Client: The target is a WG repeat-containing protein from Flavobacterium, possibly just one domain of it.

Target sequence: MRKMYFVLAAFLLVSSVGSAQMRKKDTAELETAKYAGKYTYGEGTDFGNGEVLVYPESDSTILFYINIEVGEPSYNMGDLYGRVSIVDGKGVFERKTQYSDDGCKWSMTFIDDKLIIEILDEQYECGFGYGVYADGEYARKNNIIPEYFIDFADKKHYFKNLKVEDE

Starting minibinder: NPAIDMVKGNVEDFIDKKLPLLNKDPKLQEEYRKKLEELKKKLEELEKSIEGMSPEEQKEKVKEELLKINKVFNVLQQEVMSAARKQ

Modelled complex:
Amino acid sequence: MRKMYFVLAAFLLVSSVGSAQMRKKDTAELETAKYAGKYTYGEGTDFGNGEVLVYPESDSTILFYINIEVGEPSYNMGDLYGRVSIVDGKGVFERKTQYSDDGCKWSMTFIDDKLIIEILDEQYECGFGYGVYADGEYARKNNIIPEYFIDFADKKHYFKNLKVEDE
Amino acid sequence: NPAIDMVKGNVEDFIDKKLPLLNKDPKLQEEYRKKLEELKKKLEELEKSIEGMSPEEQKEKVKEELLKINKVFNVLQQEVMSAARKQ
């Protein structure tokens, strides 16, 4: 005769309660994602060209990288990155200085698959090369959210980790 | 060469007008001055190096070298202006 020990298995009904997770918006879901992409003017190095990369940072802000080459005769160039608050496809980039009333300032308008930049202050405070100006119409070349840019110092910058000077 | 002269003038003007904005850090200002003077030297060397070339060879060489020089100059300008804003 085998003595059997009865093991009382109490099955606790574990209700499957999924943990409540606060879901962060993906960059593609941000309101500013509709402005994302590459915007350009000009062709080749001899006639001047410009490029703006636009990254959706939040529902109301973008990050950008602009690079400009003047072409003949000097082949001067300039590049810059920054943050802009966008309201209804419009924003103002500004970088103030402590040593002058002048600064680096322009408007950015996203309309009809274009980015229109208009100078609102002196461009030489942007650290651009002489005769390098950001203003103009930049045609949208794609709507791909850029991951990074390579600056004129050959340094790679990832937009998601970008540290903007005035912040 | 008019293009070389223009770029050299731009470097000289930056040294005269913008570099002095680093007035609270004379050591850093002198470090940038040396780098900018090195660019001027490269422009003078470029001017010598094209002597005796055909007009087409000069134009091609000047374009190639000015693109390189202006990349360095842009970096130096951005660094100086950034440092001046932060002091």
């Amino acid at each position: 005769m085998r003595k059997m020990y009865f093991v009382l298995a109490a099955f606790l009904l574990v209700s499957s309660v999924g943990s409540a997770q606060m879901r962060k918006k993906d960059t593609a879901e941000l309101e500013t994602a509709k402005y994302a992409g590459k915007y350009t003017y000009g062709e080749g190095t001899d006639f001047g060209n410009g490029e703006v990369l636009v990254y959706p940072e939040s529902d109301s802000t973008i990050l950008f990288y602009i690079n400009i080459e003047v072409g003949e005769p000097s082949y001067n160039m300039g590049d810059l990155y920054g943050r802009v608050s966008i309201v209804d496809g419009k924003g103002v980039f500004e970088r103030k200085t402590q040593y002058s009333d002048d600064g680096c300032k322009w408007s950015m308008t996203f309309i009809d698959d274009k980015l229109i930049i208009e100078i609102l202050d002196e461009q030489y405070e942007c650290g651009f090369g002489y005769g390098v100006y950001a203003d103009g119409e930049y045609a949208r070349k794609n709507n791909i959210i850029p991951e990074y840019f390579i600056d004129f110092a050959d340094k790679k910058h990832y937009f998601k980790n970008l540290k903007v000077e005035d912040e | 060469n008019p293009a070389i002269d223009m770029v050299k003038g731009n470097v000289e003007d930056f040294i005269d007008k913008k570099l002095p904005l680093l007035n609270k850090d004379p050591k850093l200002q002198e470090e940038y001055r040396k780098k900018l003077e090195e660019l001027k030297k490269k422009l003078e060397e470029l001017e010598k190096s094209i002597e005796g070339m055909s007009p087409e060879e000069q134009k091609e060489k000047v374009k190639e070298e000015l693109l390189k020089i202006n990349k360095v100059f842009n970096v130096l300008q951005q660094e100086v202006m950034s440092a001046a804003r932060k002091q």

Where does the binder sit?

Consultant: Its first and third helices lie across several target loops and neighbouring strands, a surface mixing aromatic, polar and acidic residues. Every structure and outcome here comes from computation, with no affinity measured. Each mutant is compared with the parent, the best design so far.

Client: Binder Gln87, in the tail, grazes target Gln98. True or false: Gln87Ile strengthens predicted binding.

Consultant: False; it is essentially unchanged. Isoleucine finds no steady partner, so the tail probably contributes little. The parent stays.

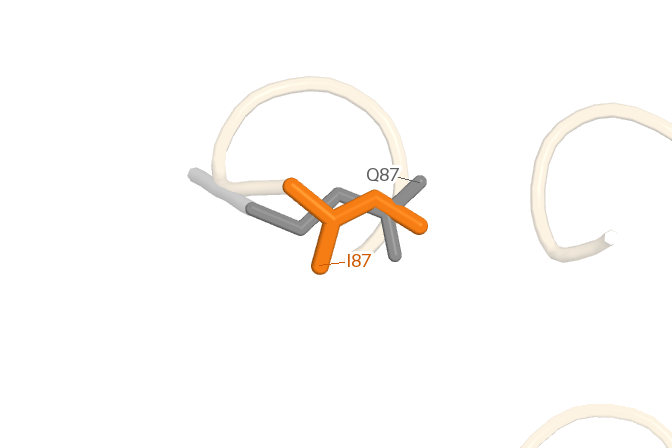
Gln87Ile, with no target residue near enough to draw; close-ups show old side chains in gray, new ones in orange and target residues in blue. Only one of the repeated predictions is pictured each time, with dashes for its possible hydrogen bonds; only those that persist from model to model count as bonds in the text.

Client: Asp13, in helix 1, hydrogen-bonds to and packs against target Tyr130. What is expected of Asp13Asn?

Consultant: Binding is likely comparable, so the parent stands. Asparagine loses steady contact with the target, suggesting that the hydrogen bond is dispensable.

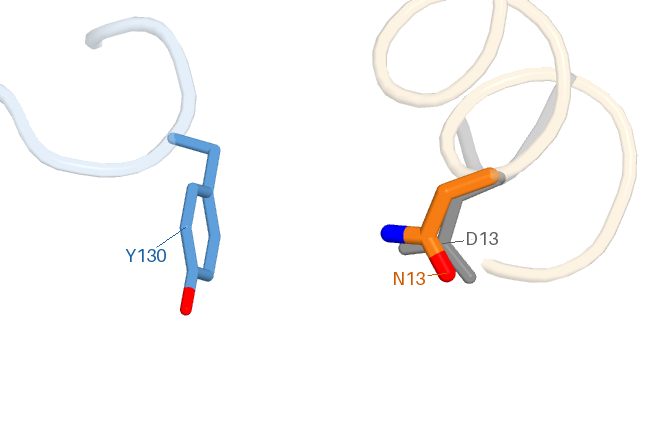
Asp13Asn beside target Tyr130.

Client: Asn10, in helix 1, rests on target Tyr130, and Met81, in helix 3, on target Tyr99. Is Asn10Glu with Met81Asn predicted to bind more strongly?

Consultant: No, it appears to bind more weakly and is dropped. Glu10 adds a hydrogen bond to target Asn76, but Asn81 leaves Tyr99. Lost hydrophobic packing or added negative charge near an acidic target could be responsible.

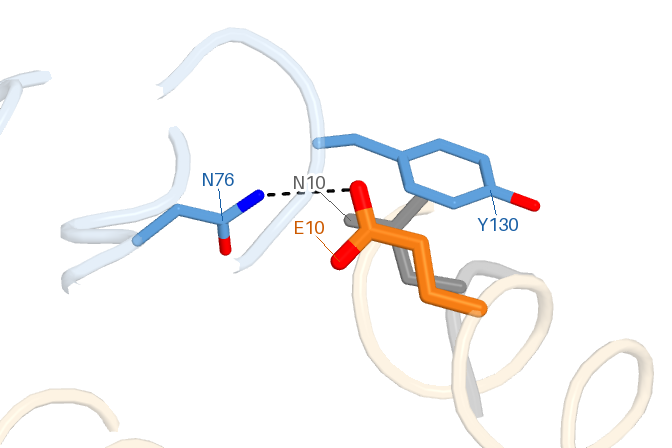
Asn10Glu with target Asn76 and Tyr130.

Client: In helix 3, Asn70 hydrogen-bonds to the backbone of target Ser74 and Tyr75. Arg85 contacts target Arg95, Thr97, Gln98 and Glu165. Estimate the effect of Asn70Gly with Arg85Trp.

Consultant: It likely impairs binding, so neither is kept. Trp85 packs against target Leu80, Arg95, Lys96, Thr97 and Cys126, but glycine gives up the hydrogen bonds, and binder contacts with target Tyr99 disappear. The new packing apparently cannot make up for those losses.

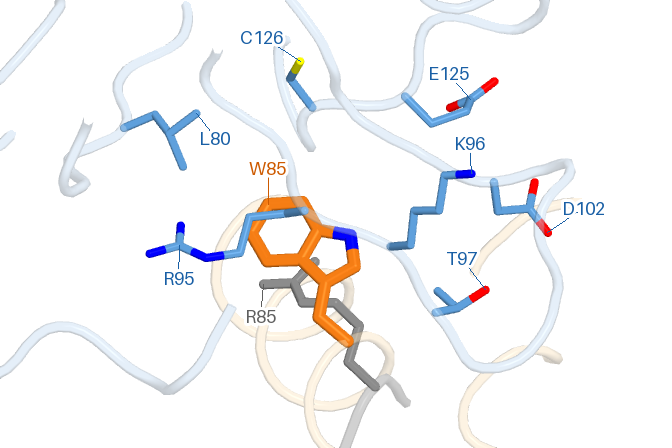
Arg85Trp among target residues including Leu80, Arg95, Thr97 and Cys126.

Client: Asp13 bonds to target Tyr130, and Val75, in helix 3, touches target Ala153. True or false: Asp13Trp with Val75Ile improves predicted binding.

Consultant: False; it stays about level, and the parent remains. The larger side chains touch the same partners, so the extra bulk seems to add little.

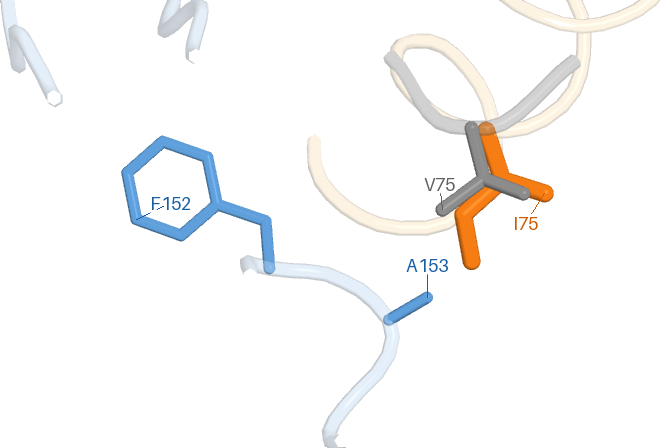
Val75Ile near target Phe152 and Ala153.

Client: In helix 1, Met6 lies against target Pro73 and Ser74, and Lys18 forms a salt bridge with target Glu125. Gln87 brushes target Gln98. What do you expect from Met6Ile, Lys18Gly and Gln87Asp?

Consultant: Likely comparable binding, with no change of parent. Ile6 and Asp87 make only glancing contact, while Gly18 trades the salt bridge for a backbone hydrogen bond to target Tyr124. These positions seem tolerant, though opposing effects could cancel.

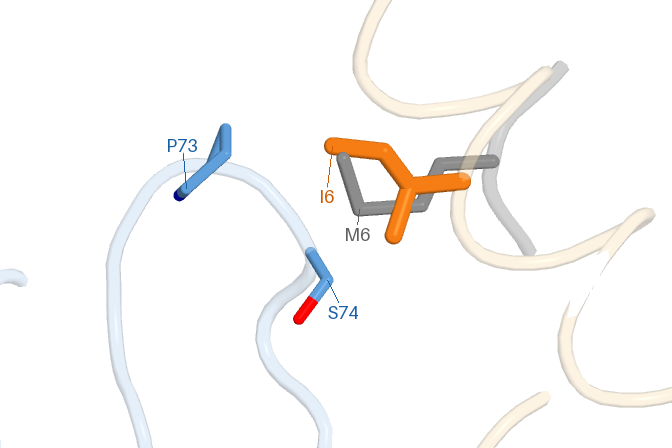
Met6Ile beside target Pro73 and Ser74.

Client: Phe14, in helix 1, has a hydrogen bond involving backbone with target Tyr130. Is Phe14Leu predicted to bind more strongly?

Consultant: No, it appears weaker, so phenylalanine stays. Leucine has no steady target contact, and binder Met81 slips off target Tyr99. A backbone bond does not explain a side-chain preference; perhaps the phenyl ring helps position the helices.

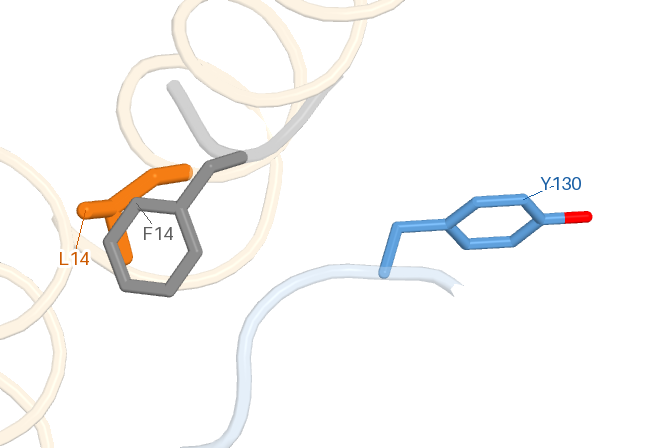
Phe14Leu near target Tyr130.

Client: Asp13 and Phe14 both meet target Tyr130, while Gln78, in helix 3, hydrogen-bonds to the backbone of target Asp79 and Gly127. Estimate Asp13Thr, Phe14His and Gln78Leu together.

Consultant: They likely impair binding severely and are discarded. Thr13 still packs against Tyr130, His14 hardly reaches it, and Leu78 touches Gly127 but cannot hydrogen-bond through its side chain. Since position 13 tolerates other changes, I suspect the other two.

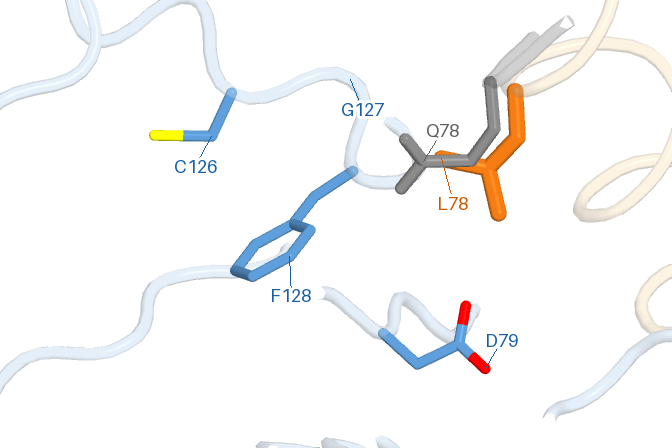
Gln78Leu with target Asp79, Cys126, Gly127 and Phe128.

Client: In helix 3, Leu67 packs against target Tyr75, and Lys71 against target Met77. True or false: Leu67Glu with Lys71Tyr strengthens predicted binding.

Consultant: False; it gets far weaker, and the parent stays. The mutant has no reliable placement on the target, so its contacts are unknown. A carboxylate replacing greasy packing and a bulky ring replacing a flexible cation are both plausible causes.

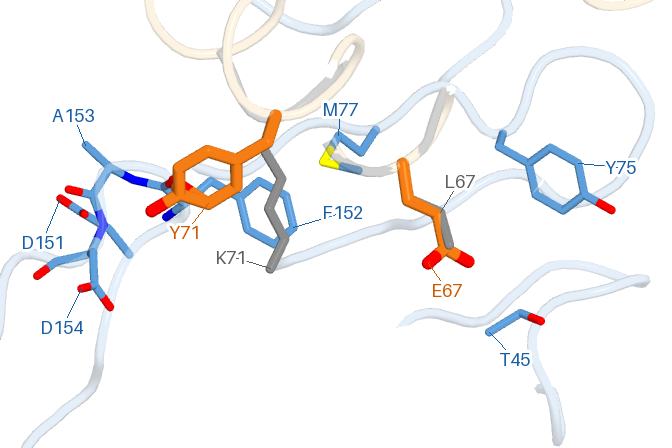
Leu67Glu and Lys71Tyr with target residues including Tyr75, Met77, Phe152 and Asp154.

Client: Gln29, in helix 2, has no steady target contact. Asn74, in helix 3, hydrogen-bonds to target Asp79. What is expected of Gln29Met with Asn74Ile?

Consultant: Binding is likely improved, and this becomes the parent. Ile74 nestles against target Met77, Gly78, Phe128 and Phe152, while binder Lys71 gains Phe152 packing and a salt bridge to target Asp154. Met29 stays off the interface, so filling that hydrophobic patch is the likelier cause, though it is not isolated.

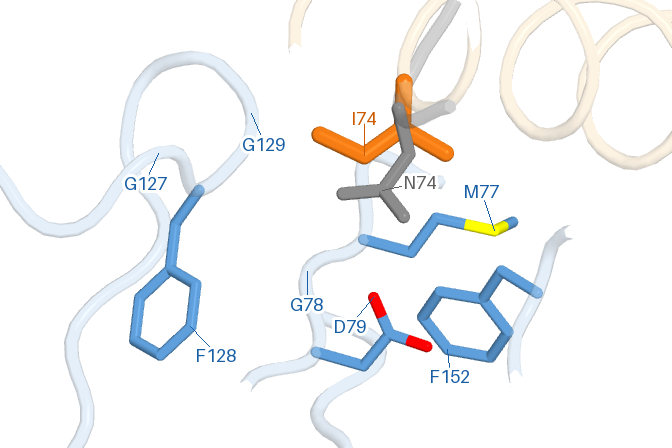
Asn74Ile among target residues including Met77, Gly78, Asp79, Phe128 and Phe152.

Client: Val62, in helix 3, lacks a steady target partner. Is Val62Thr predicted to bind more strongly?

Consultant: No, it appears comparable, leaving the parent in place. Threonine is similar in size and also stays clear of the target, which probably explains the indifference.

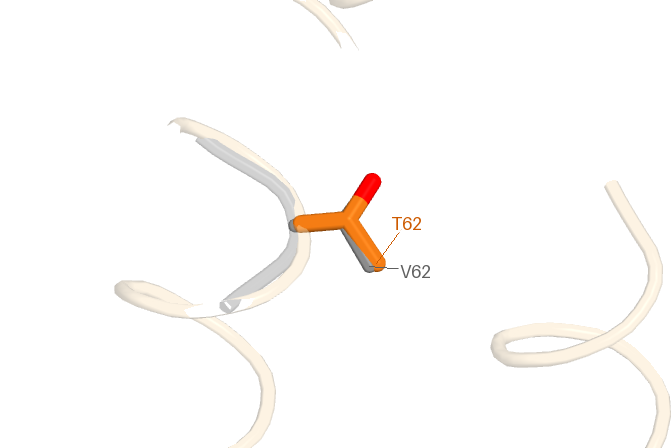
Val62Thr, with no target residue near enough to draw.

Client: Asn10 now has both packing and a backbone hydrogen bond with target Tyr130. Estimate the effect of Asn10Gln.

Consultant: It likely improves binding and is carried forward. Glutamine keeps those contacts and, one methylene longer, hydrogen-bonds to target Asn76. Glutamate made that bond too, in a mutant predicted to be weaker, so either a neutral amide matters or the accompanying Met81Asn masked the benefit.

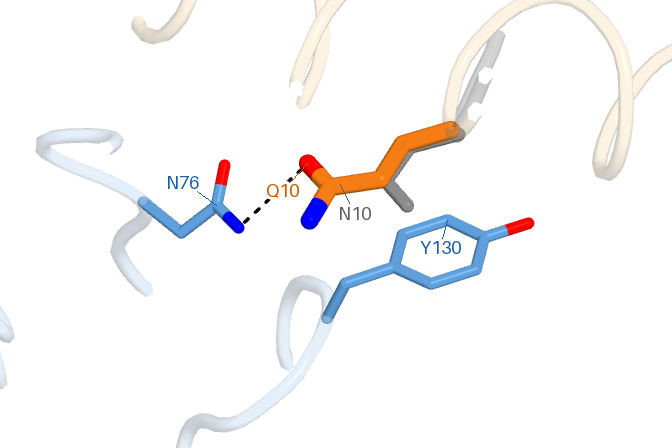
Asn10Gln with target Asn76 and Tyr130.

Client: Lys71 contacts target Met77, Phe152 and Asp154. Binder Gln77, in helix 3, skims target Phe128, Gly129 and Tyr130. True or false: Lys71Arg with Gln77Lys strengthens predicted binding.

Consultant: False; it weakens, and the pair is set aside. Arg71 keeps the same partners, Lys77 hydrogen-bonds to the Phe128 backbone, and binder Phe14 loses its bond with Tyr130. These contacts do not clearly explain the decline.

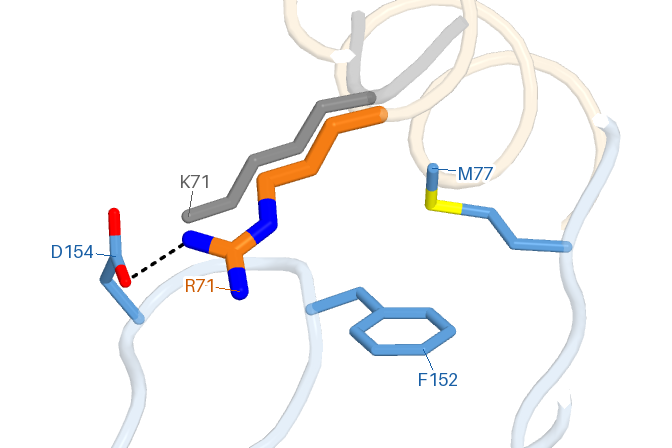
Lys71Arg with target Met77, Phe152 and Asp154.

Client: Gln10 bonds to target Asn76, Lys71 pairs with target Asp154, and Ile74 fills the hydrophobic patch. What do you expect from Gln10Asn, Lys71Leu and Ile74Val?

Consultant: Binding is likely much impaired, so the parent holds. Asn10 loses Asn76, Leu71 keeps its packing but loses the salt bridge, and Val74 no longer reaches target Gly78 or Phe128. The losses may well add up.

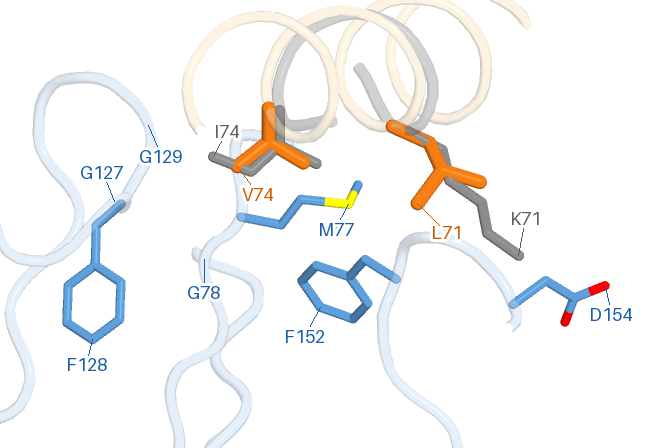
Ile74Val and Lys71Leu with target residues including Met77, Phe128, Phe152 and Asp154.

Client: Gln10 links target Asn76 and Tyr130. Asn70 bonds to the backbone of target Ser74 and lies against target Tyr75 and Asn76. Is Gln10Gly with Asn70Tyr predicted to bind more strongly?

Consultant: No, it appears far weaker and is rejected. No dependable binding arrangement emerges. Glycine removes a useful side chain and may loosen the helix, while tyrosine may not fit where a small amide meets the target loop.

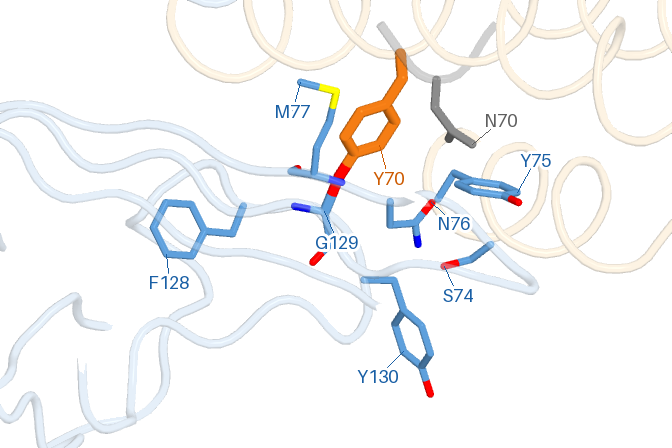
Asn70Tyr among target residues including Ser74, Tyr75, Asn76 and Tyr130.

Client: Lys8, in helix 1, and Val62 have no steady target contacts, and Gln77 only skims target Phe128, Gly129 and Tyr130. Estimate Lys8Ile, Val62Thr and Gln77Lys together.

Consultant: They likely improve binding, and all three enter the parent. Ile8 and Thr62 stay off the interface. Lys77 bonds to the Phe128 backbone and forms a salt bridge with target Glu125, while binder Lys18 pairs with target Asp101. The Glu125 bridge, absent when Lys77 accompanied Arg71, may explain the difference, but no mutant tests Gln77Lys alone.

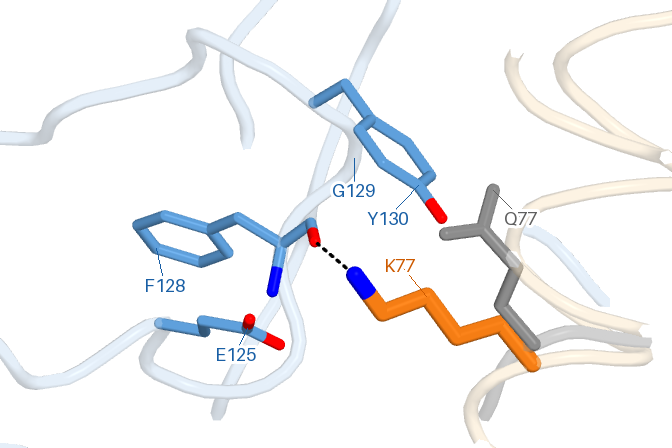
Gln77Lys with target Glu125, Phe128, Gly129 and Tyr130.

Client: In helix 1, Val7 touches target Ser74, Phe14 bonds with target Tyr130, and Leu21 rests on target Tyr99. True or false: Val7Phe, Phe14Tyr and Leu21Tyr strengthen predicted binding.

Consultant: False; it gets weaker, and none is kept. Tyr21 adds a hydrogen bond to target Asp101, but Phe7 makes only faint contact and Tyr14 loses Tyr130. Position 14 is again a suspect, although the added bulk elsewhere could also shift the helix.

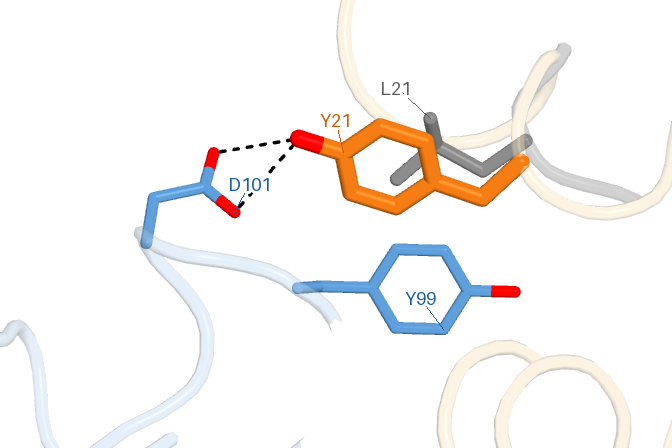
Leu21Tyr with target Tyr99 and Asp101.

Client: Ile74 packs against target Met77, Gly78, Phe128 and Phe152. What is expected of Ile74Leu?

Consultant: Likely comparable binding, so isoleucine stays. Leucine reaches the same residues, suggesting that size and hydrophobicity matter more than branching.

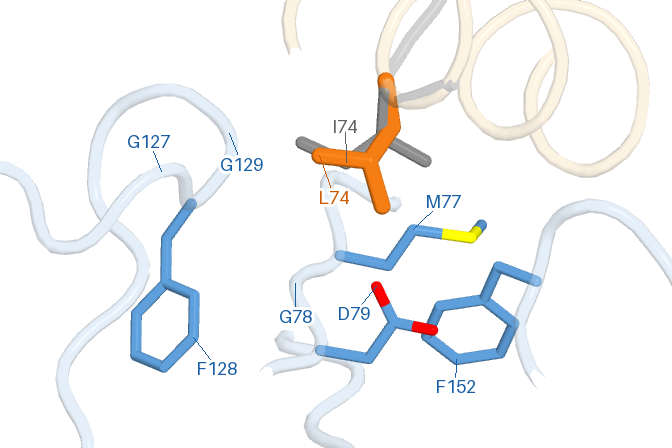
Ile74Leu among target residues including Met77, Gly78, Phe128 and Phe152.

Client: Which design comes out best overall?

Consultant: The one carrying Lys8Ile, Asn10Gln, Gln29Met, Val62Thr, Asn74Ile and Gln77Lys. It is predicted to bind far better than the start, with a confidently modelled interface.

Final sequence: NPAIDMVIGQVEDFIDKKLPLLNKDPKLMEEYRKKLEELKKKLEELEKSIEGMSPEEQKEKTKEELLKINKVFIVLKQEVMSAARKQ

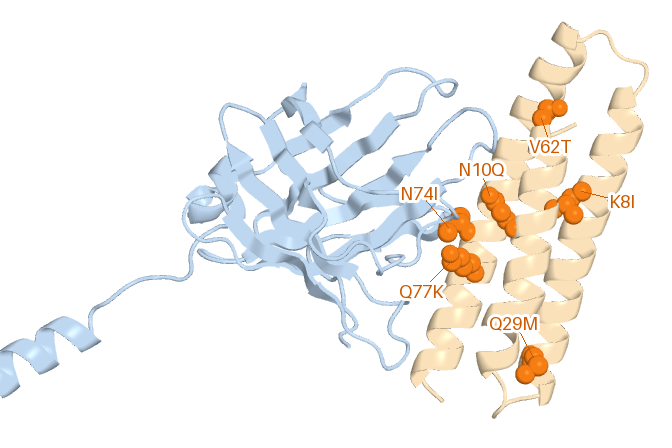
The final complex, with the target pale blue, the binder pale orange and side chains that differ from the start as orange spheres.

Client: So what does this target want from a binder?

Consultant: The predictions favor a hydrophobic anchor in helix 3, isoleucine or leucine at binder position 74, against target Met77, Phe128 and Phe152. Around it they favor Leu67 on target Tyr75, the amides Asn70 and Gln78 bonding to target backbone, and lysines at 71 and 77 facing target Asp154 and Glu125. Most of that evidence comes from combined mutations. Single mutations support Gln10, reaching target Asn76, and Phe14, near target Tyr130. Binder positions 13, 62 and 87 look tolerant.

The predictions argue against replacing Phe14 and, less directly, against shrinking the anchor, stripping the amides from 70 and 78, putting an acid at 67 or removing the charge at 71. Adding large aromatic residues brings no predicted gain in any combination tried.